Editing a minibinder against a phage tail terminator-like protein

The target is a phage tail terminator-like protein from Pseudomonadota, possibly a single domain of it: MSEASIDRALEAAAVAALGPAFTGRIAAEGFAFTPPSSSPWAQLTHLRAGADVASLGAGGMDEHVGVFQIDVNVPESGGNPRATLLQHADQLRGYFVAGRRFAHSNQSVRVTRADVSQIRRVDGWQRVSVSVRYSAFSTRPEV

The starting minibinder is: SPSFSPNELYELLLAFIAFSMILEEARDDGDDDAGELSEEDRAAMEQYRAMEPIIREYMRRNQ

A model of the two together, with the target as the first chain:
Amino acid sequence: MSEASIDRALEAAAVAALGPAFTGRIAAEGFAFTPPSSSPWAQLTHLRAGADVASLGAGGMDEHVGVFQIDVNVPESGGNPRATLLQHADQLRGYFVAGRRFAHSNQSVRVTRADVSQIRRVDGWQRVSVSVRYSAFSTRPEV
Amino acid sequence: SPSFSPNELYELLLAFIAFSMILEEARDDGDDDAGELSEEDRAAMEQYRAMEPIIREYMRRNQ
Repeated sequence: MSEASIDRALEAAAVAALGPAFTGRIAAEGFAFTPPSSSPWAQLTHLRAGADVASLGAGGMDEHVGVFQIDVNVPESGGNPRATLLQHADQLRGYFVAGRRFAHSNQSVRVTRADVSQIRRVDGWQRVSVSVRYSAFSTRPEV
Repeated sequence: SPSFSPNELYELLLAFIAFSMILEEARDDGDDDAGELSEEDRAAMEQYRAMEPIIREYMRRNQ
């Protein structure tokens, strides 16, 4: 349950951060998605680093760490794709500030930092990635 | 007639989850006005409650 709740919290936060300009154009991991022909769209990718023992014994905790990556794409043929991408990246970084927590199904996830990649061309799109580093603690069940 | 893809339905579910997280964050800010839900927040919570089963049924039918 903890990995799914971590995913849901981060994915939901990304939907909120991207806002209505991306409605219907956010590709969730594991779903078939056809990019639009000439509109901005985003891709969500979860890069889990694993769960580590944070304390020992029954009832101890595990720390889950990873990177939640948000790829933002705008058409190359737009009027100012670089400026548009950087505006979206700023909006995402402003939502995923260090120390912010998101909670879903009694699972809290804390942002440790968010980094913005270089802008690059991919298949007729200009793309920037916002990589959200996070940590979350879950409690192992008692015996 | 148009239908929603599984990704579009999941995105809509995520939007409801995000909305609920925003409401919980507003109540946690410690404002005395936030001690009770505002009329707007209460109405939004009722809309969320009403829409969630409809979306879940639609996703179930379109597996």

All structures and binding changes here are computed predictions, not laboratory measurements.

1. Q: The binder's E40, in its second helix, has no steady contact with the target. How does predicted affinity change with E40→Q?
A: Predicted affinity rises, and the edit is carried forward. Q40 rests against the target's Q91, G94 and Y95, while the binder's Q47 gains contact with target P20. Glutamine keeps glutamate's length without its charge, which probably makes it easier to tuck against these uncharged residues.

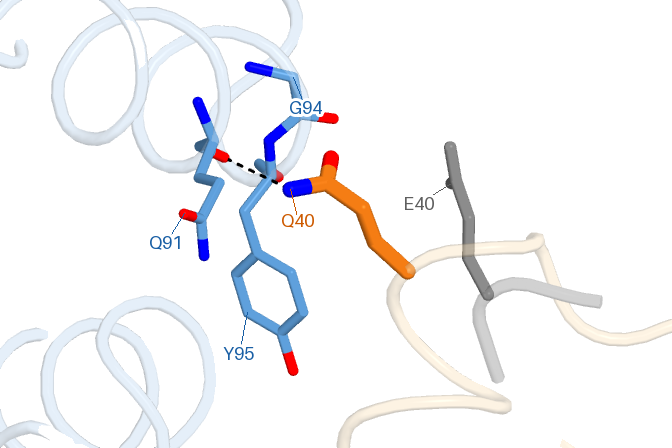
E40→Q beside target Q91, G94 and Y95, with the old binder laid onto the new pose, the old side chain gray, the new one orange and the target's residues blue. Each close-up shows one of several predicted models, with close polar atoms joined by dashes; the text follows the consensus of the predictions, so the two can differ.

2. Q: Y10, in the binder's first helix, hydrogen-bonds to target E11 and lies against it, A28 and F31. D41, in the second, hydrogen-bonds to target Y95 and forms a salt bridge with R100. Is Y10→D + D41→W worth pursuing for binding?
A: No, it is predicted to bind far worse. The mutant cannot be placed reliably on the target, so its contacts are unknown. Aspartate removes a ring and could repel target E11, while tryptophan is bulky and cannot keep the salt bridge. Either might be responsible.

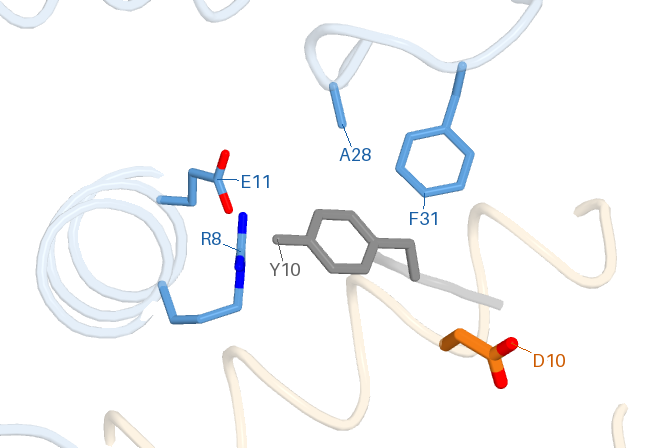
Y10→D near target R8, E11, A28 and F31, with the mutant laid onto the earlier design's pose.

3. Q: The binder's M21, in the first helix, nestles among target A12, A13, F102 and A103. Its I54, in the second, has no lasting target contact. In which direction does M21→I + I54→A shift predicted affinity?
A: Sharply downward, with no trustworthy bound arrangement. Branched isoleucine may lack methionine's flexible reach, or shrinking I54 may loosen the binder's own fold. This mutant cannot separate the two.

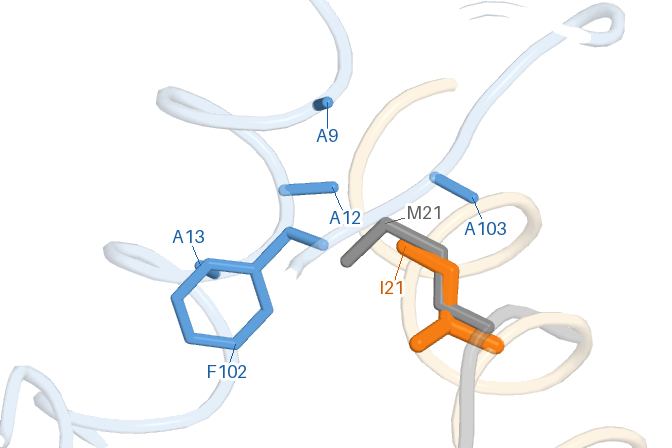
M21→I with target A9, A12, A13, F102 and A103.

4. Q: In the binder's first helix, L14 touches target E11, A12 and V15, and A18 touches target A12. Is L14→A + A18→R predicted to be a stronger binder than the best design so far, or a weaker one?
A: A much weaker one, and the prediction settles on no dependable pose. Alanine probably leaves a gap where leucine met the target's helix, and arginine may crowd a close, nonpolar fit. Their separate effects are unknown.

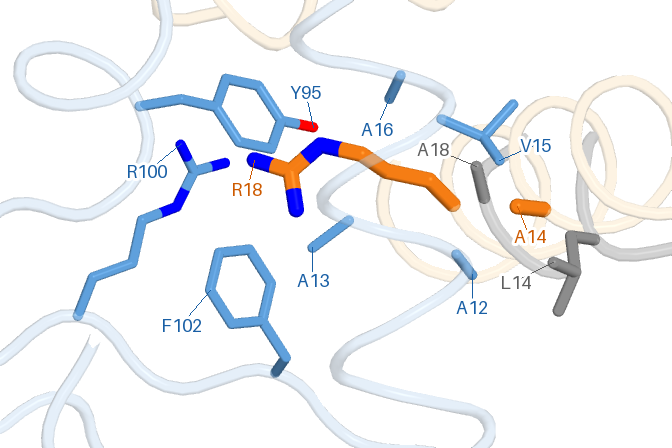
L14→A + A18→R near target A12, A13, V15, A16, Y95, R100 and F102, with the mutant laid onto the earlier design's pose.

5. Q: In the binder's second helix, A44 sits against target A16, and M51 against target T23. Is A44→F + M51→L likely to harm binding?
A: No, a large benefit is predicted, and both edits are carried forward. F44 covers target V15 as well as A16, whereas L51 makes no steady target contact. The ring plausibly buries more nonpolar surface, but leucine could also help within the binder, so neither edit can claim the gain alone.

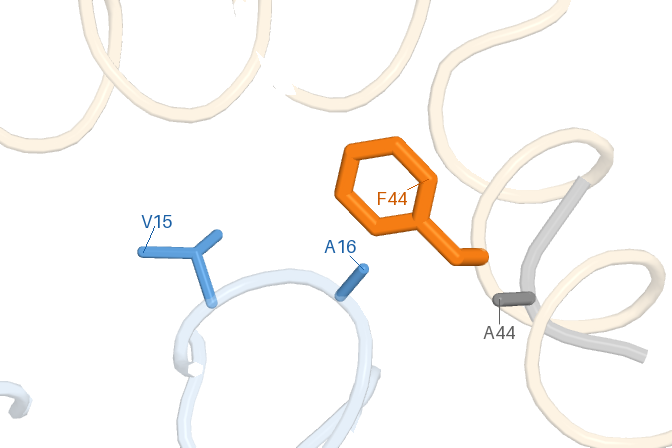
A44→F with target V15 and A16.

6. Q: The binder's M21 now touches target A9, A12, A13, F102 and A103. One helical turn along, E25 forms a salt bridge with target R100. Could you say whether M21→I + E25→Q is likely to hurt the interaction?
A: Yes, it is predicted to hurt. I21 reaches only target A9 and F102. Q25 hydrogen-bonds to R100 and the backbone of R101. The binder's D41 takes up a salt bridge with R100, and Q40 loses target Q91. Thinner packing and the loss of E25's charge are both plausible causes.

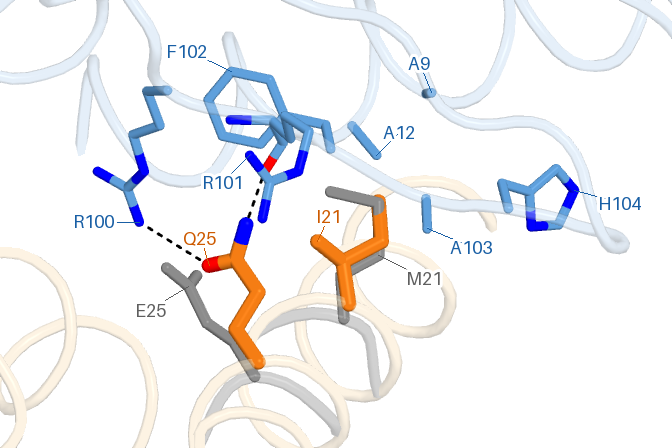
M21→I + E25→Q with target A9, A12 and R100 through H104.

7. Q: The binder's E25 pairs with target R100, while A34, in the loop between its helices, makes no regular target contact. What happens to predicted affinity with E25→Q + A34→E?
A: Predicted affinity falls. Q25 only grazes target R100 and R101, and E34 finds no steady partner. The binder's D41 again pairs with R100, apparently without making up the loss. The missing charge at position 25 is a reasonable suspect, though the loop edit may contribute.

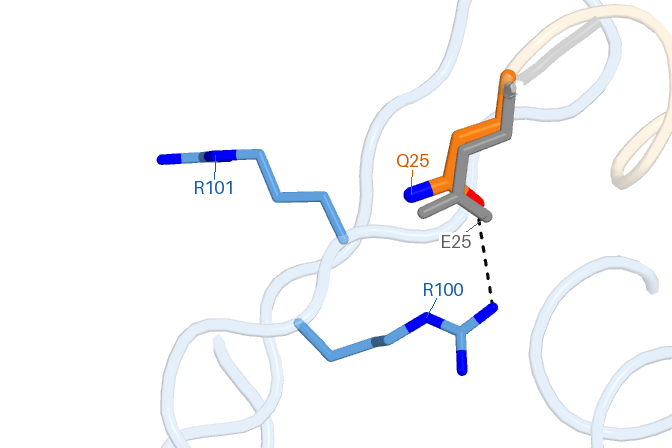
E25→Q with target R100 and R101.

8. Q: Neither F19, in the binder's first helix, nor E46, in its second, holds a contact with the target. Is F19→Y + E46→A worth pursuing for binding?
A: Yes, it is predicted to bind better, and both edits are carried forward. Neither new residue engages the target. Elsewhere, the binder's A43 gains target P20, and Q40 loses target Y95. These contacts do not clearly explain the gain, though alanine's preference for helices might play a part.

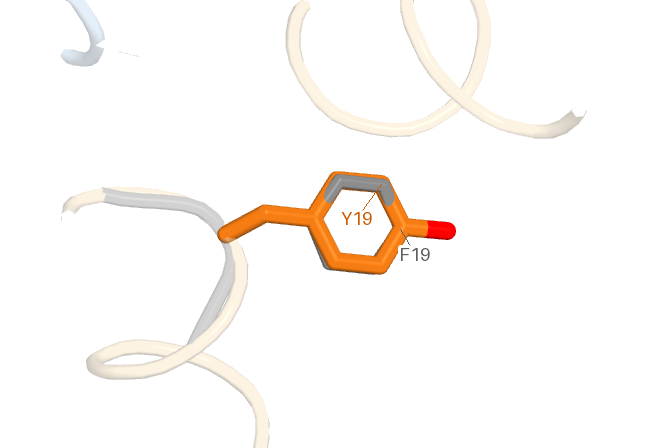
F19→Y, with no target residue close enough to be drawn.

9. Q: The binder's E11, in the first helix, lies against the target's loop residues G24 and I26 and hydrogen-bonds to their backbone. Which way does E11→G move predicted affinity?
A: Steeply downward. G11 has no steady hold on the target, although the binder's Q40 regains target Y95. This lone edit removes both the packing and the hydrogen bonds, which probably explains the drop. Glycine may also destabilize the helix.

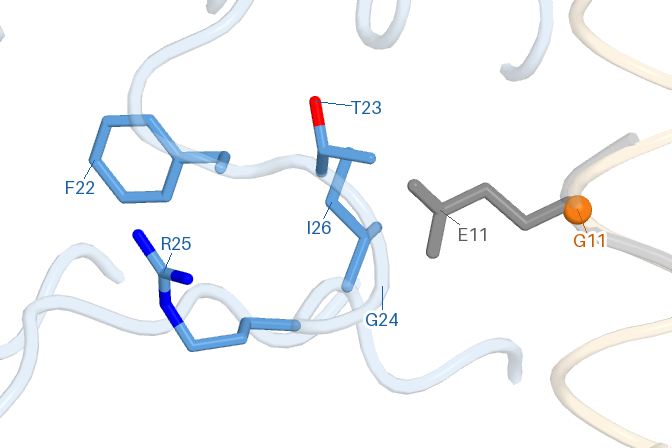
E11→G beside the target loop from F22 to I26.

10. Q: In the updated binder, M21 still touches target A9, A12, A13, F102 and A103, and E25 still pairs with target R100. Is M21→I + E25→Q now predicted to be stronger or weaker than the best design so far?
A: Far weaker. I21 keeps only target F102, and Q25 hydrogen-bonds only to the backbone of R101. The binder's D41 pairs with R100 and Q40 regains target Y95, but A43 loses target P20. The packing at position 21 is even sparser than in mutant 6, which may explain the larger setback, though the edits remain entangled.

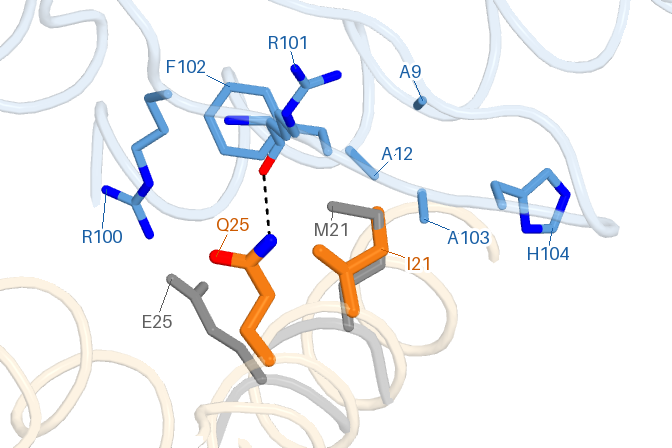
M21→I + E25→Q with target A9, A12 and R100 through H104.

11. Q: The binder's E11 grips the backbone of target G24 and I26, and its A15, one turn along, just brushes target V15. Is E11→L + A15→T likely to be harmful to binding?
A: Yes, it is predicted to be harmful. L11 still leans on G24 and I26 but makes no hydrogen bonds, and T15 is as marginal a contact as alanine was. The binder's Q40 replaces D41 in packing against target Y95. The lost hydrogen bonds may matter, as may threonine's poorer fit in a helix.

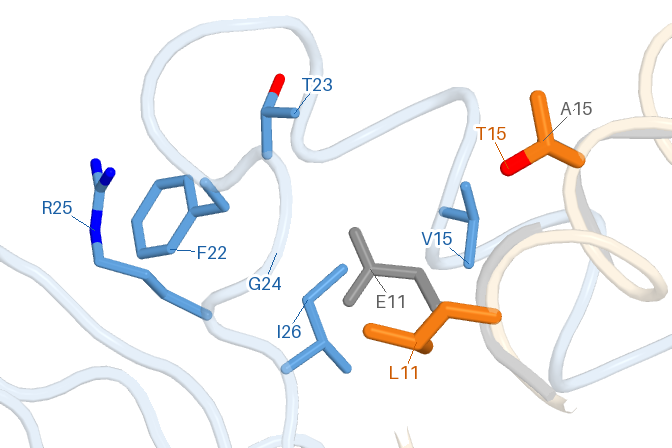
E11→L + A15→T with target V15 and F22 through I26.

12. Q: Take the binder's E11 by itself, with its packing and hydrogen bonds to target G24 and I26. Would you expect E11→L to hurt the interaction?
A: Yes, predicted binding weakens. Leucine keeps the packing, and the binder's Q40 regains target Y95, but the backbone hydrogen bonds are gone. The loss is smaller than with glycine, suggesting that a substantial side chain does part of the job and glutamate's polar tip does the rest.

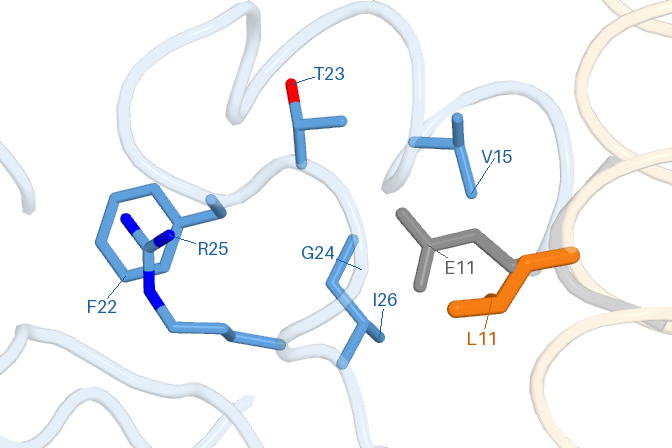
E11→L with target V15 and F22 through I26.

13. Q: The binder's E11 is bonded to the target loop at G24 and I26, while E52, in the second helix, has no persistent target contact. How does predicted affinity respond to E11→L + E52→R?
A: It falls a long way. L11 again offers only packing, and R52 gains no partner on the target. The binder's Q40 regains target Y95, but Y10 loses both its hydrogen bond and its packing with target R8. Since E11→L alone costs less, the charge reversal seems to add harm, perhaps by shifting the binder's helices.

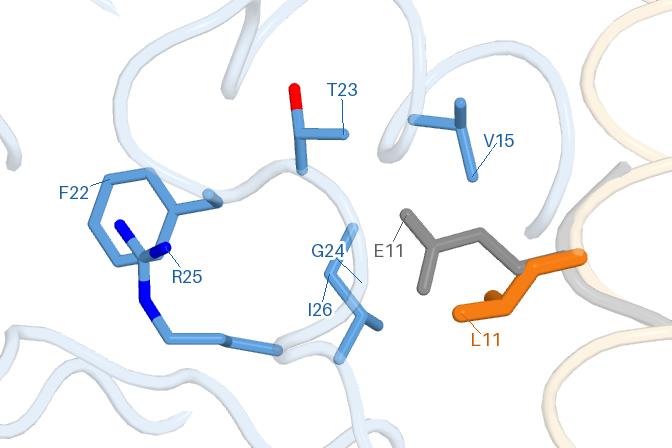
E11→L with target V15 and F22 through I26.

14. Q: Along the binder's first helix, E11 hydrogen-bonds to target G24 and I26, and E25 pairs with target R100. Does E11→L + E25→Q merit pursuing for binding?
A: No, it is predicted to bind worse. L11 keeps only its packing, and Q25 scarcely reaches R100. The binder's D41 pairs with R100, Q40 regains target Y95, and A43 loses target P20. E11→L alone gives a broadly similar decline, so any extra cost of E25→Q is unclear.

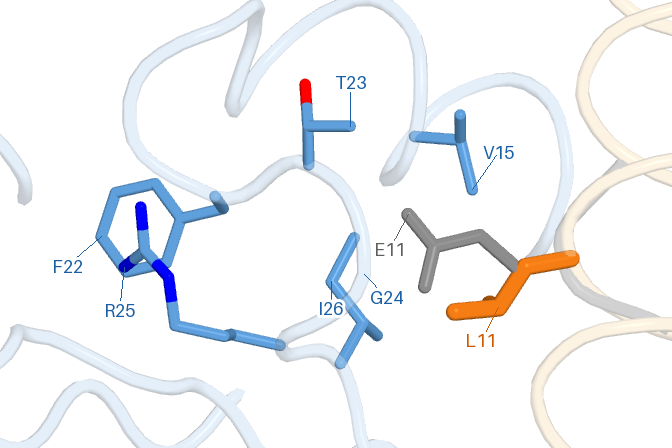
E11→L with target V15 and F22 through I26.

15. Q: L9, in the binder's first helix, and E57, in its second, both lack steady target contacts. In which direction does L9→G + E57→D push predicted affinity?
A: Strongly downward. Neither new residue engages the target, while the binder's Q40 gains target Y95 and D41 pairs with target R100. The contacts therefore do not explain the loss. Glycine and aspartate both favor helices less than the residues they replace, so a less stable binder is one possibility.

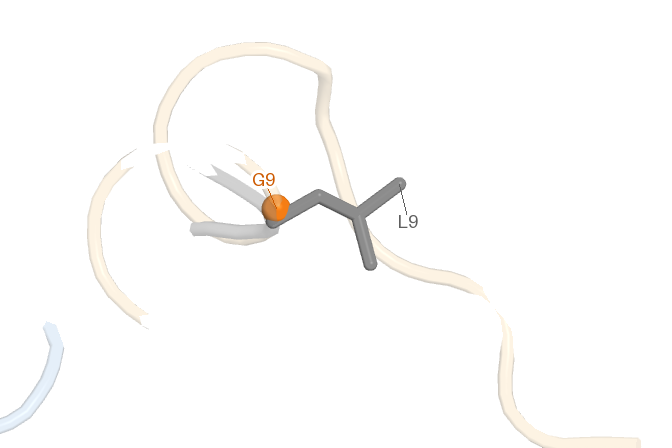
L9→G, with no target residue close enough to be drawn.

16. Q: The binder's S20, in the first helix, has no consistent contact with the target. Does S20→E give a stronger or a weaker predicted binder than the best design so far?
A: A much weaker one. E20 makes no steady target contact either, and the binder's Q40 regains target Y95 as A43 loses target P20. These small shifts hardly account for the drop. A larger, charged side chain may disturb the binder's own packing.

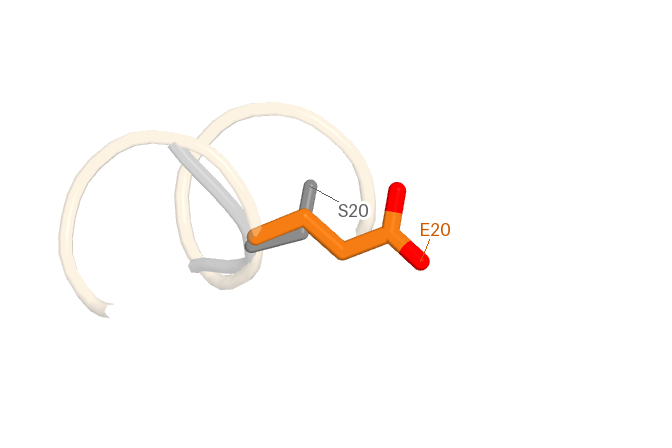
S20→E, with no target residue close enough to be drawn.

The best design overall is mutant 8, carrying F19→Y + E40→Q + A44→F + E46→A + M51→L. It is predicted to bind far better than the start, with a confidently modelled interface: SPSFSPNELYELLLAFIAYSMILEEARDDGDDDAGELSEQDRAFMAQYRALEPIIREYMRRNQ

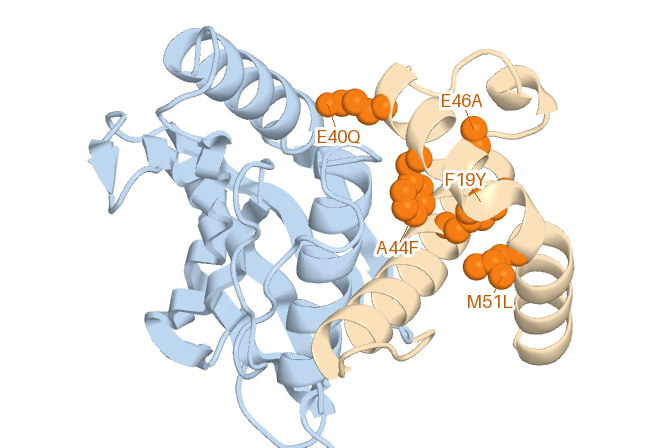
The whole final complex, with the target pale blue, the binder pale orange and the side chains that differ from the start as orange spheres.

For this target, the predictions favor a nonpolar center flanked by polar anchors. On the binder's first helix, L14, I17, A18 and M21 cover the patch around target A12, extending to F102 and H104. The best design keeps leucine at 14, a small residue at 18 and flexible methionine at 21. At one end, binder P6, N7 and Y10 meet target F31, with N7 hydrogen-bonding to the backbone of I26 and A28, and Y10 to target R8 and E11. Glutamate is favored at binder position 11, where it bonds to the backbone of target G24 and I26. At the other end, an acidic residue at 25 seems to suit target R100.

On the second helix, the predictions favor neutral glutamine at 40 against target Q91 and, more tentatively, an aromatic ring at 44 over target A16. Binder D41 hydrogen-bonds to target Y95, A43 and Q47 meet target P20, and Q47 hydrogen-bonds to target T23.

The clearest things to avoid are glycine or leucine at binder position 11 and glutamate at 20. Aspartate at 10, alanine at 14, arginine at 18, isoleucine at 21, glutamine at 25 and tryptophan at 41 appear only in paired edits with weaker predicted binding, so they are suspect rather than individually ruled out. Positions that make no target contact, such as 9, 52 and 57, also call for care, since edits there can accompany large predicted losses.